Side chains at the interface of a nanobody and an SMI1/KNR4 family protein

The target was an SMI1/KNR4 family protein from Actinomycetes, possibly a single domain of a longer chain.

Target sequence: MEEGARSGAEAARRLARTGRAEMLPGLSDAEFDRIEEEFGFAFSDDHRVFLAAGLPVGRPDPHGRPSPWPNWRGPDRDDLRWRLERPVDGVLFDVEHNSFWRREWGPRPAAPAEAVTAARAELATVPQMVPVYAHRYLPAGRGTHGHPVLSIQQTDVIYYGADLPDYVDREFNAAAAPRGWGEEDGEEAEATVPFWRDL

The binder was a nanobody (VHH) of 118 residues, numbered sequentially along the chain rather than by an antibody scheme.

Starting design: QVQLVESGGGLVQPGGSLRLSCAASGFTFSEYEMNWYRQVPGQGLEWVTSIFDGGFAFYADSVKGRFTVSRDNPKSTVSLQMNSLKPEDTGVYYCMAEFIGNPDVEHWGQGTQVTVSS

This is the structural model for those sequences.
Amino acid sequence: MEEGARSGAEAARRLARTGRAEMLPGLSDAEFDRIEEEFGFAFSDDHRVFLAAGLPVGRPDPHGRPSPWPNWRGPDRDDLRWRLERPVDGVLFDVEHNSFWRREWGPRPAAPAEAVTAARAELATVPQMVPVYAHRYLPAGRGTHGHPVLSIQQTDVIYYGADLPDYVDREFNAAAAPRGWGEEDGEEAEATVPFWRDL
Amino acid sequence: QVQLVESGGGLVQPGGSLRLSCAASGFTFSEYEMNWYRQVPGQGLEWVTSIFDGGFAFYADSVKGRFTVSRDNPKSTVSLQMNSLKPEDTGVYYCMAEFIGNPDVEHWGQGTQVTVSS
């Protein structure tokens, strides 16, 4: 059994034990094929196994928030597309409104719209970030695993777990995760997340 | 102490506008995602809109195109401009702050009443 498959299965088992999510039957191979074709990415091996073991949906939030779980089986495909695009859209917002610019992109165009266009071209090749829960992401990539889970809000990127099982404990099982969020999760991660880790 | 104080609620006719404000103190405002919720009579809380610490905003479908959220980090305020108000927008509006570094840290205001009626 692949290490990514073991990790994804462990994360799903940990989540189910918390009772913090209602677990529907996991995604089938046919459902994965449809999602990956529809949105043009492939899940990492650990993320795929996590979703194949069970599809988490929200239990009622005491504050009435909409479910933070992406519904990969549901009819609202525009919501899924928006969640997939949000990390890049957040960077572009900072380019336009908050003076964000990378030295690697060369000189910044003076006009905000031209800066956004240039940044969008540069961002076309960054790793696709795939929503796990709310604003927490794993990178796409068939055959990959062991990346840290990242919270991404515009260009504010925070490590939320060294891997998927660690993330599940820290987000959903406070008794199992006594330390806070931070840079040490990136140091503990088996794999890195190019571009996003450097923001 | 941490405090969120909403203001700007009131009675307005359908089609009218209101601007809500939420003044924050006791925490580093620029490190928080700000949210608006509303308590509709006979229902639970309903999420209305969120705005990230850097200003990126998103909205519930029921208010898209009519409501605009904004924040002023130096003044530690978040505002909700509500246009084309409908009777179904009636409720108590709460602002809520969620710490970007630890989402378990949440602060809630006491709410401001919005009533849309002829």

The site on the target spanned a loop bearing His63 and Arg65, a helical surface running from Trp82 to Phe93, and the strands and turn from Gln153 to Tyr160. The nanobody met it with CDR2, CDR3 and part of its framework. All structures and binding outcomes here were computed, not measured. Each variant was built on the best design so far, called the working design, and compared with it.

1. F52T replaced the CDR2 residue Phe52, which lay against the target's Arg86, His135, Gln153 and Gln154. When binding was assessed, the variant was predicted to bind far less strongly than the working design. It could not be placed reliably on the target. Threonine probably was too small to fill the space that the flat ring had occupied.

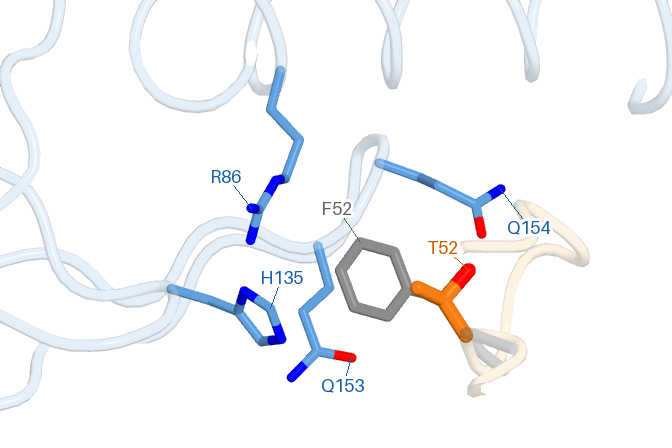
F52T is overlaid on the earlier pose beside target Arg86, His135, Gln153 and Gln154, with the old side chain gray, the new one orange and target residues blue. Here and below, any dashes link polar atoms that lie close in one sampled model; only those that persist from model to model count as bonds in the text.

2. F56W enlarged the CDR2 ring that rested on the target's Asp89, Phe93 and Gln154 and whose backbone hydrogen-bonded to Gln154. Here the substitution kept predicted binding about steady. Tryptophan preserved those contacts and also reached target Arg86 and Gly90, while the binder's Phe58 lost touch with target His135. The helical surface apparently had room for a larger ring without rewarding it, and Phe56 stayed.

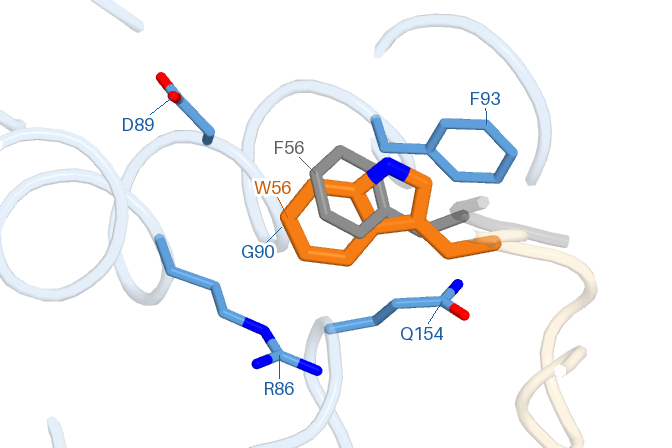
G90 and its neighbors on the target, Arg86, Asp89, Phe93 and Gln154, are shown around F56W.

3. G55S added a small side chain to Gly55 in CDR2, whose backbone hydrogen-bonded to target Gln154. In silico, this lowered the expected affinity. No dependable pose emerged. Glycine can adopt backbone angles that strain other residues, and the loop may have needed that freedom to present its backbone to Gln154.

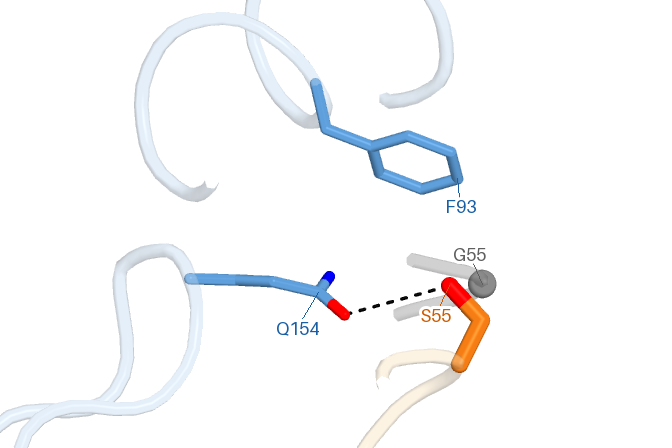
G55S is shown with target Phe93 and Gln154.

4. The binder was altered by E33L, N35D and G54E together. In CDR1, Glu33 had only grazed the target's His135 and Gln153, and Asn35 had no lasting contact; in CDR2, the Gly54 backbone had hydrogen-bonded to target Asn98 and Gln154. The modeled grip was greatly loosened, and the binding position became uncertain. A glutamate at 54 might have been repelled by target Asp156, but no substitution could be blamed individually.

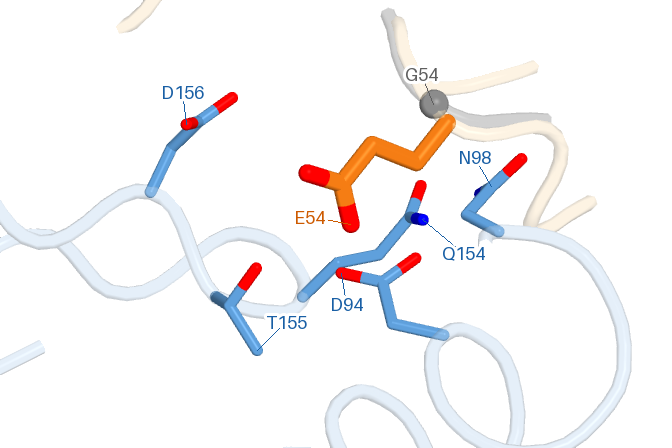
G54E is overlaid on the earlier pose near target Asp94, Asn98, Gln154, Thr155 and Asp156.

5. D53W exchanged a CDR2 aspartate that sat close to the like-charged Asp156 of the target. This variant was predicted to bind much more weakly than the working design. The modeling did not settle on a complex. Removing a repulsion should help in principle, so the bulky indole probably did not fit against this polar turn.

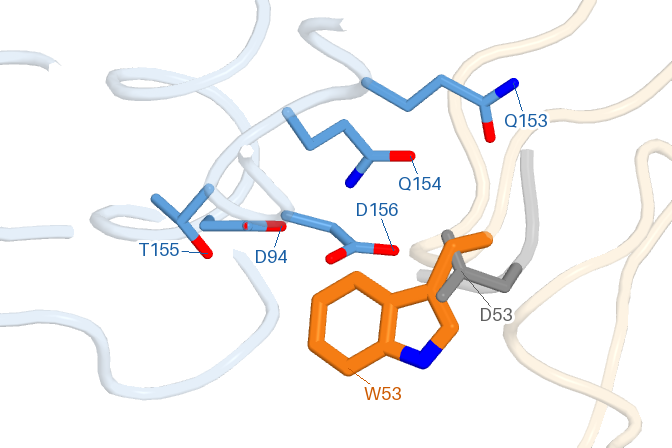
D53W is shown among target Asp94, Gln153, Gln154, Thr155 and Asp156.

6. F52L put leucine in place of the ring lying on target Arg86, His135, Gln153 and Gln154. Here the substitution sharply lowered predicted binding, leaving no trustworthy pose. Since leucine failed as threonine had, hydrophobicity alone seemed insufficient. The position probably called for an aromatic face, which can stack against arginine, histidine and amide groups.

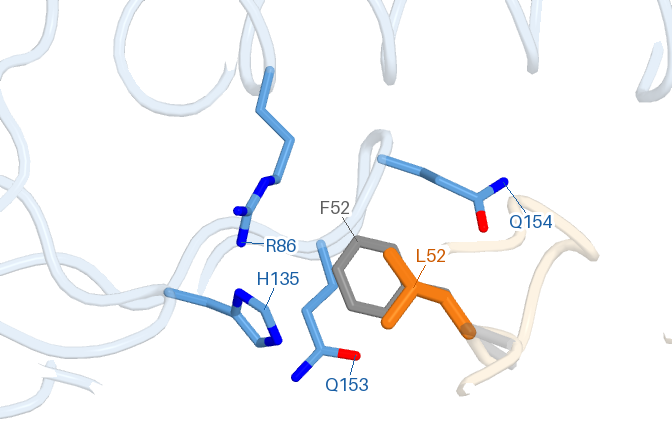
F52L is overlaid on the earlier pose with target Arg86, His135, Gln153 and Gln154.

7. N102H changed a CDR3 residue that only brushed target Tyr160. In silico, affinity was essentially unaltered. His102 found no stable partner, and the nanobody shifted, gaining a salt bridge from its Glu33 to target Arg65 while its Phe56 and Phe58 each gave up some packing. Position 102 seemed peripheral, and the asparagine was kept.

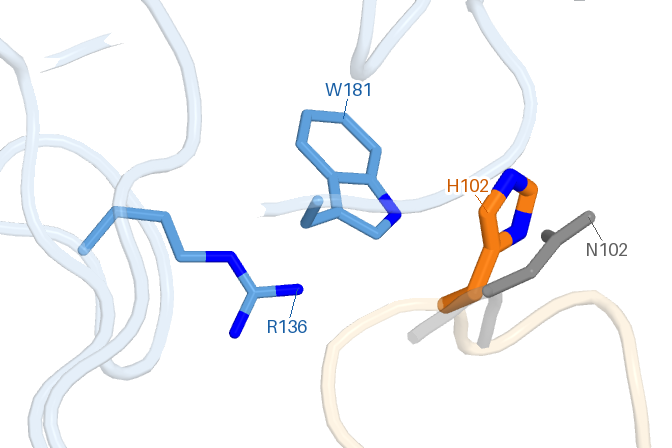
N102H is shown near target Arg136 and Trp181, with the old binder laid onto the new pose.

8. The binder was altered by G101H, at a CDR3 glycine that lightly touched the target's Ile158 and Tyr160. Its predicted grip remained much as it was. The histidine settled against Ile158, but the framework residues Tyr37 and Trp108 lost packing on the target's His63–Arg65 loop. Gains and losses may have canceled, and the substitution was not carried forward.

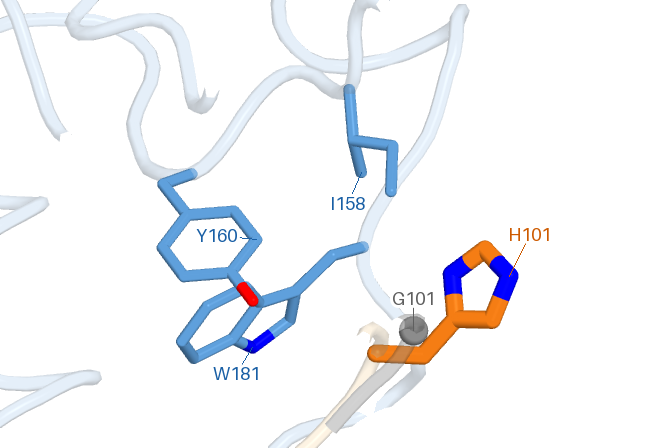
G101H is shown with target Ile158, Tyr160 and Trp181.

9. F52I, I100A and N102Q were made together. Besides the Phe52 ring and the marginal Asn102, they affected Ile100 in CDR3, which leaned on target Gln153 and Ile158 and hydrogen-bonded through its backbone to Tyr160. The variant was computed to bind far less strongly than the working design, with no reliable placement. Given the earlier results at 52, losing the ring could have been enough, although trimming Ile100 may have contributed.

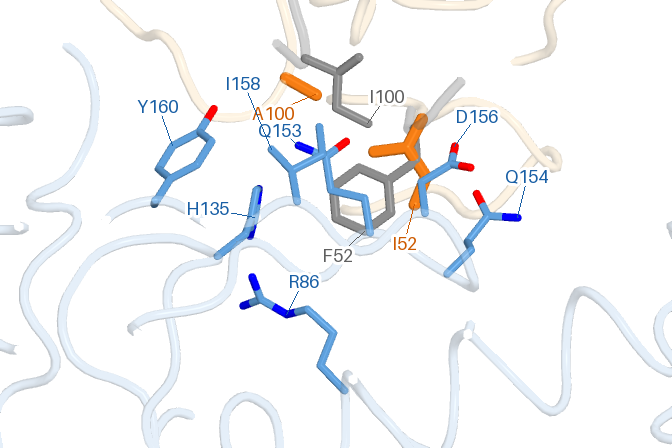
F52I and I100A are overlaid on the earlier pose with target Arg86, His135, Gln153, Gln154, Asp156, Ile158 and Tyr160.

10. G55P placed proline at the glycine whose backbone bonded to target Gln154. Here predicted binding fell steeply, further than with serine, and no convincing complex formed. Proline restricts the backbone and has no amide hydrogen to donate, so it probably disrupted the shape or bonding of the CDR2 turn.

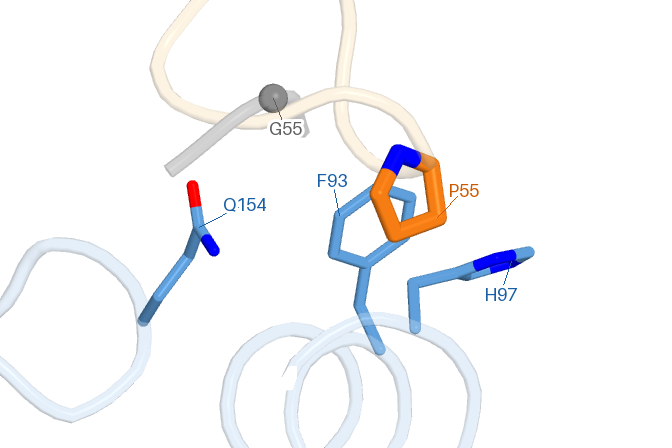
G55P is overlaid on the earlier pose near target Phe93, His97 and Gln154.

11. E106D shortened a CDR3 glutamate at the fringe of the target's His63 and Arg65. In silico, this reduced the expected affinity. Asp106 made no persistent contact with the target. The charge was unchanged, so the longer side chain may have mattered for approaching Arg65, although such faint contacts explained the loss only weakly.

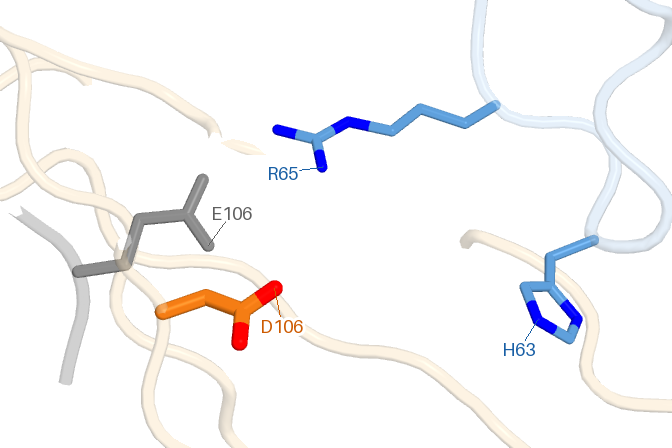
E106D is shown with target His63 and Arg65.

12. The binder was altered by G54R, at the glycine whose backbone bonded to target Asn98 and Gln154. Its modeled grip was thereby tightened. Arg54 retained that backbone bonding and added a salt bridge to target Asp156, while the binder's Gly101 gained a backbone hydrogen bond to target Trp181. A positive charge probably suited this acidic spot, where the binder had been offering the negative Asp53. This variant became the working design.

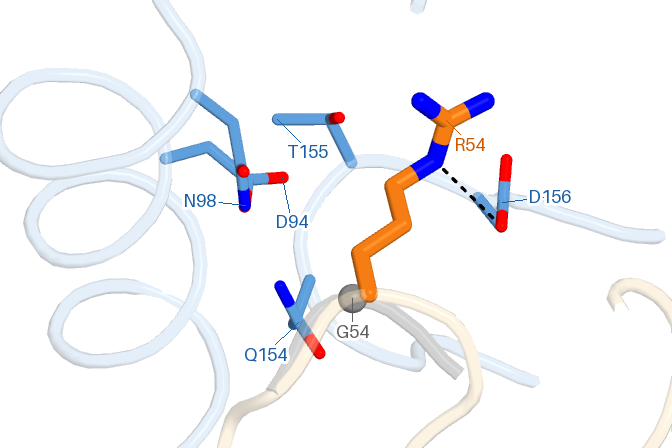
G54R is shown with target Asp94, Asn98, Gln154, Thr155 and Asp156.

13. F56I removed the ring that, in the new working design, covered the target's Arg86, Asp89, Gly90, Phe93 and Gln154. The variant was predicted to bind less strongly. Isoleucine still touched Phe93 and Gln154 and kept the backbone hydrogen bond, but no longer reached the other helical residues. Taken with the tolerance for tryptophan, this suggested that a broad aromatic side chain was needed to span the helix.

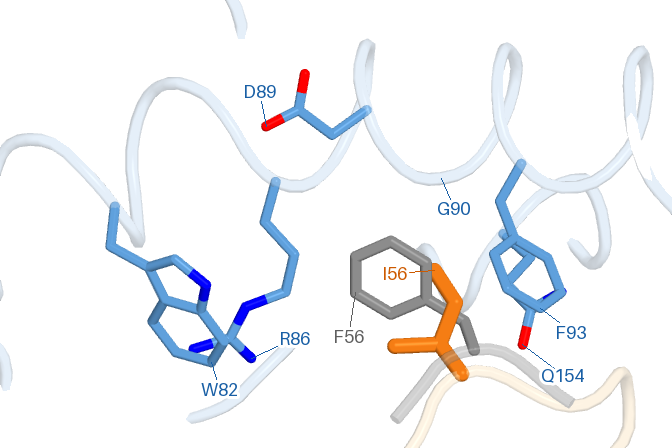
F56I is shown with target Trp82, Arg86, Asp89, Gly90, Phe93 and Gln154.

14. R54S, G55Y and F58L changed CDR2 together. Arg54 had paired with target Asp156, the Gly55 backbone had bonded to Gln154, and Phe58 had rested on Trp82. Here predicted binding dropped greatly. The nanobody moved: Ser54 bonded to target Gln154 but offered no salt bridge, Tyr55 lay on Asp89, Phe93 and Gln154, and Leu58 met Pro66. The binder's Phe52 also came away from target Gln153 and Gln154. New salt bridges elsewhere evidently did not make up for the displaced loop, though the individual effects could not be separated.

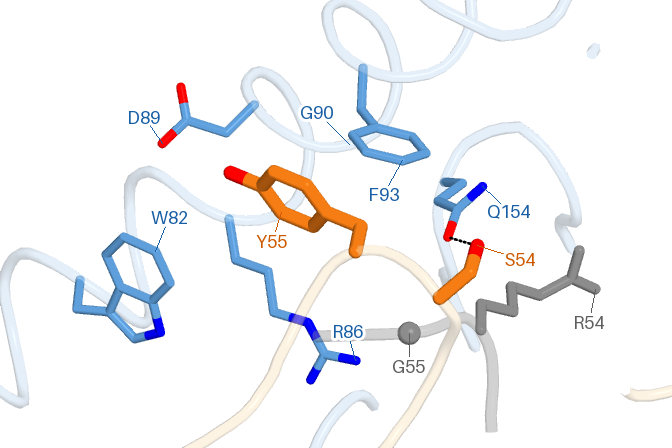
R54S and G55Y are shown near target Trp82, Arg86, Asp89, Gly90, Phe93 and Gln154, with the old binder laid onto the new pose.

15. D53H, F99K and I100R were introduced together. Asp53 had faced the negative charge of target Asp156, Phe99 in CDR3 had no regular partner, and Ile100 had lain on target Gln153 and Ile158. In silico, affinity rose greatly. His53 hydrogen-bonded to Gln153 and Asp156 and packed against the latter. Arg100 preserved the isoleucine's packing, hydrogen-bonded to target Ser151 and the Asp156 backbone, and formed a salt bridge with Asp156, which Arg54 no longer did. Lys99 stayed out of contact. Replacing repulsion with complementary partners around Asp156 was the likely reason, although no substitution was tested alone. All three entered the working design.

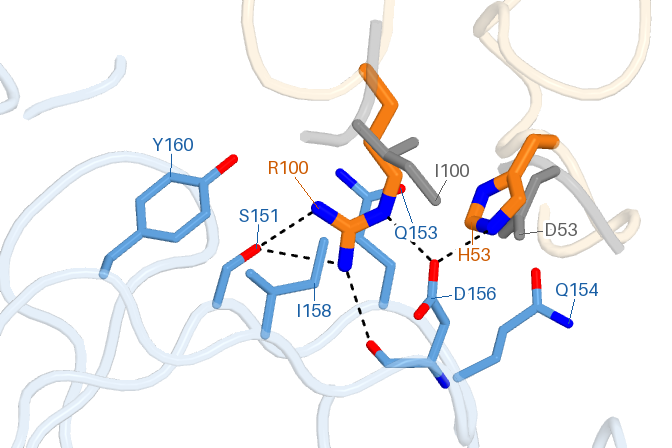
I100R and D53H are shown with target Ser151, Gln153, Gln154, Asp156, Ile158 and Tyr160.

16. The binder was altered by E98G, which removed a CDR3 salt bridge to target Arg65. Its predicted grip was thereby loosened a great deal. Gly98 made no lasting contact, and the binder's Asn35 lost its hydrogen bond to Arg65, although Glu106 picked up a salt bridge there. Glu98 may have helped position that arginine, and a glycine may also have made the base of CDR3 too flexible.

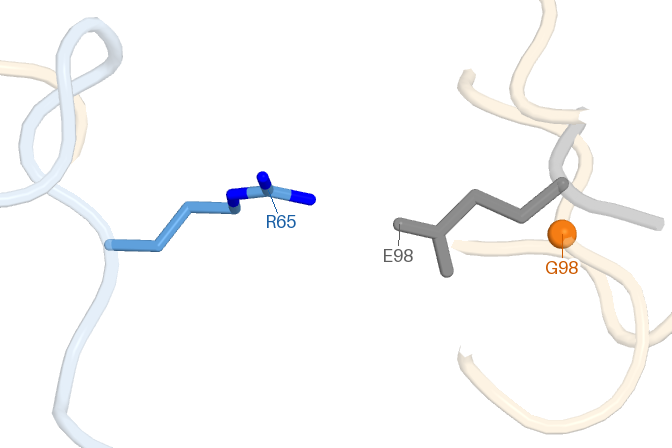
E98G is shown with target Arg65.

17. N35R replaced the CDR1 asparagine that by then hydrogen-bonded to target Arg65. The variant was predicted to bind more strongly than the working design. The local contacts did not explain this, since Arg35 put a positive charge near Arg65. Elsewhere, the framework residue Leu45 gained a backbone hydrogen bond to target Gly64, and Phe52 and Phe56 gained packing on target Arg86, while Tyr37 and Trp47 lost some contacts. The benefit may therefore have been indirect. The substitution was kept.

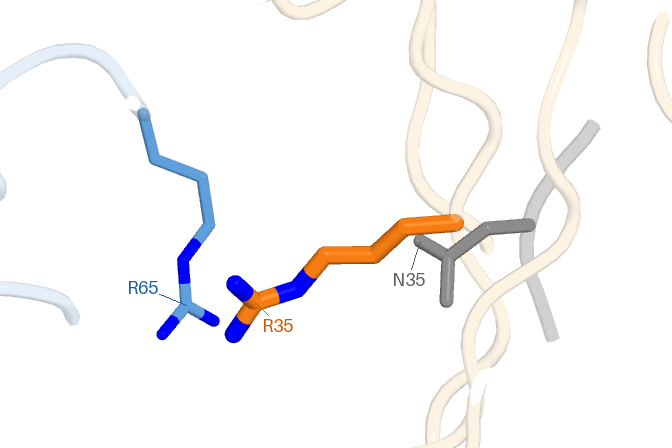
N35R is shown with target Arg65.

The best design overall carried N35R, D53H, G54R, F99K and I100R. It was predicted to bind far more strongly than the starting design, with a confidently modeled interface.

Final design: QVQLVESGGGLVQPGGSLRLSCAASGFTFSEYEMRWYRQVPGQGLEWVTSIFHRGFAFYADSVKGRFTVSRDNPKSTVSLQMNSLKPEDTGVYYCMAEKRGNPDVEHWGQGTQVTVSS

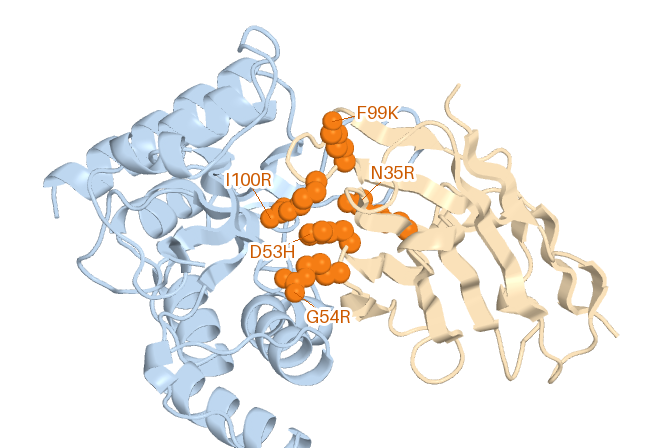
The whole final complex is shown with the target pale blue, the binder pale orange and the side chains that differ from the start as orange spheres.

The predictions favored a binder with an aromatic CDR2: phenylalanine at 52 against the target's Arg86, His135, Gln153 and Gln154, and phenylalanine or tryptophan at 56 across the helix. Between them, they favored glycine at 55, with its backbone bonded to target Gln154. Around target Asp156 they favored positive charge and hydrogen-bond donors, supplied by Arg54 and by His53 and Arg100, the last pair supported only in combination. Near target Arg65, they favored keeping glutamates at 98 and 106, although only Glu106 formed the salt bridge in the final model; arginine at 35 was also preferred, for unclear reasons. Histidine at 101 or 102 offered no predicted advantage. The changes to avoid were nonaromatic residues at 52 or 56, replacement of Gly55, tryptophan at 53, and shortening of either glutamate.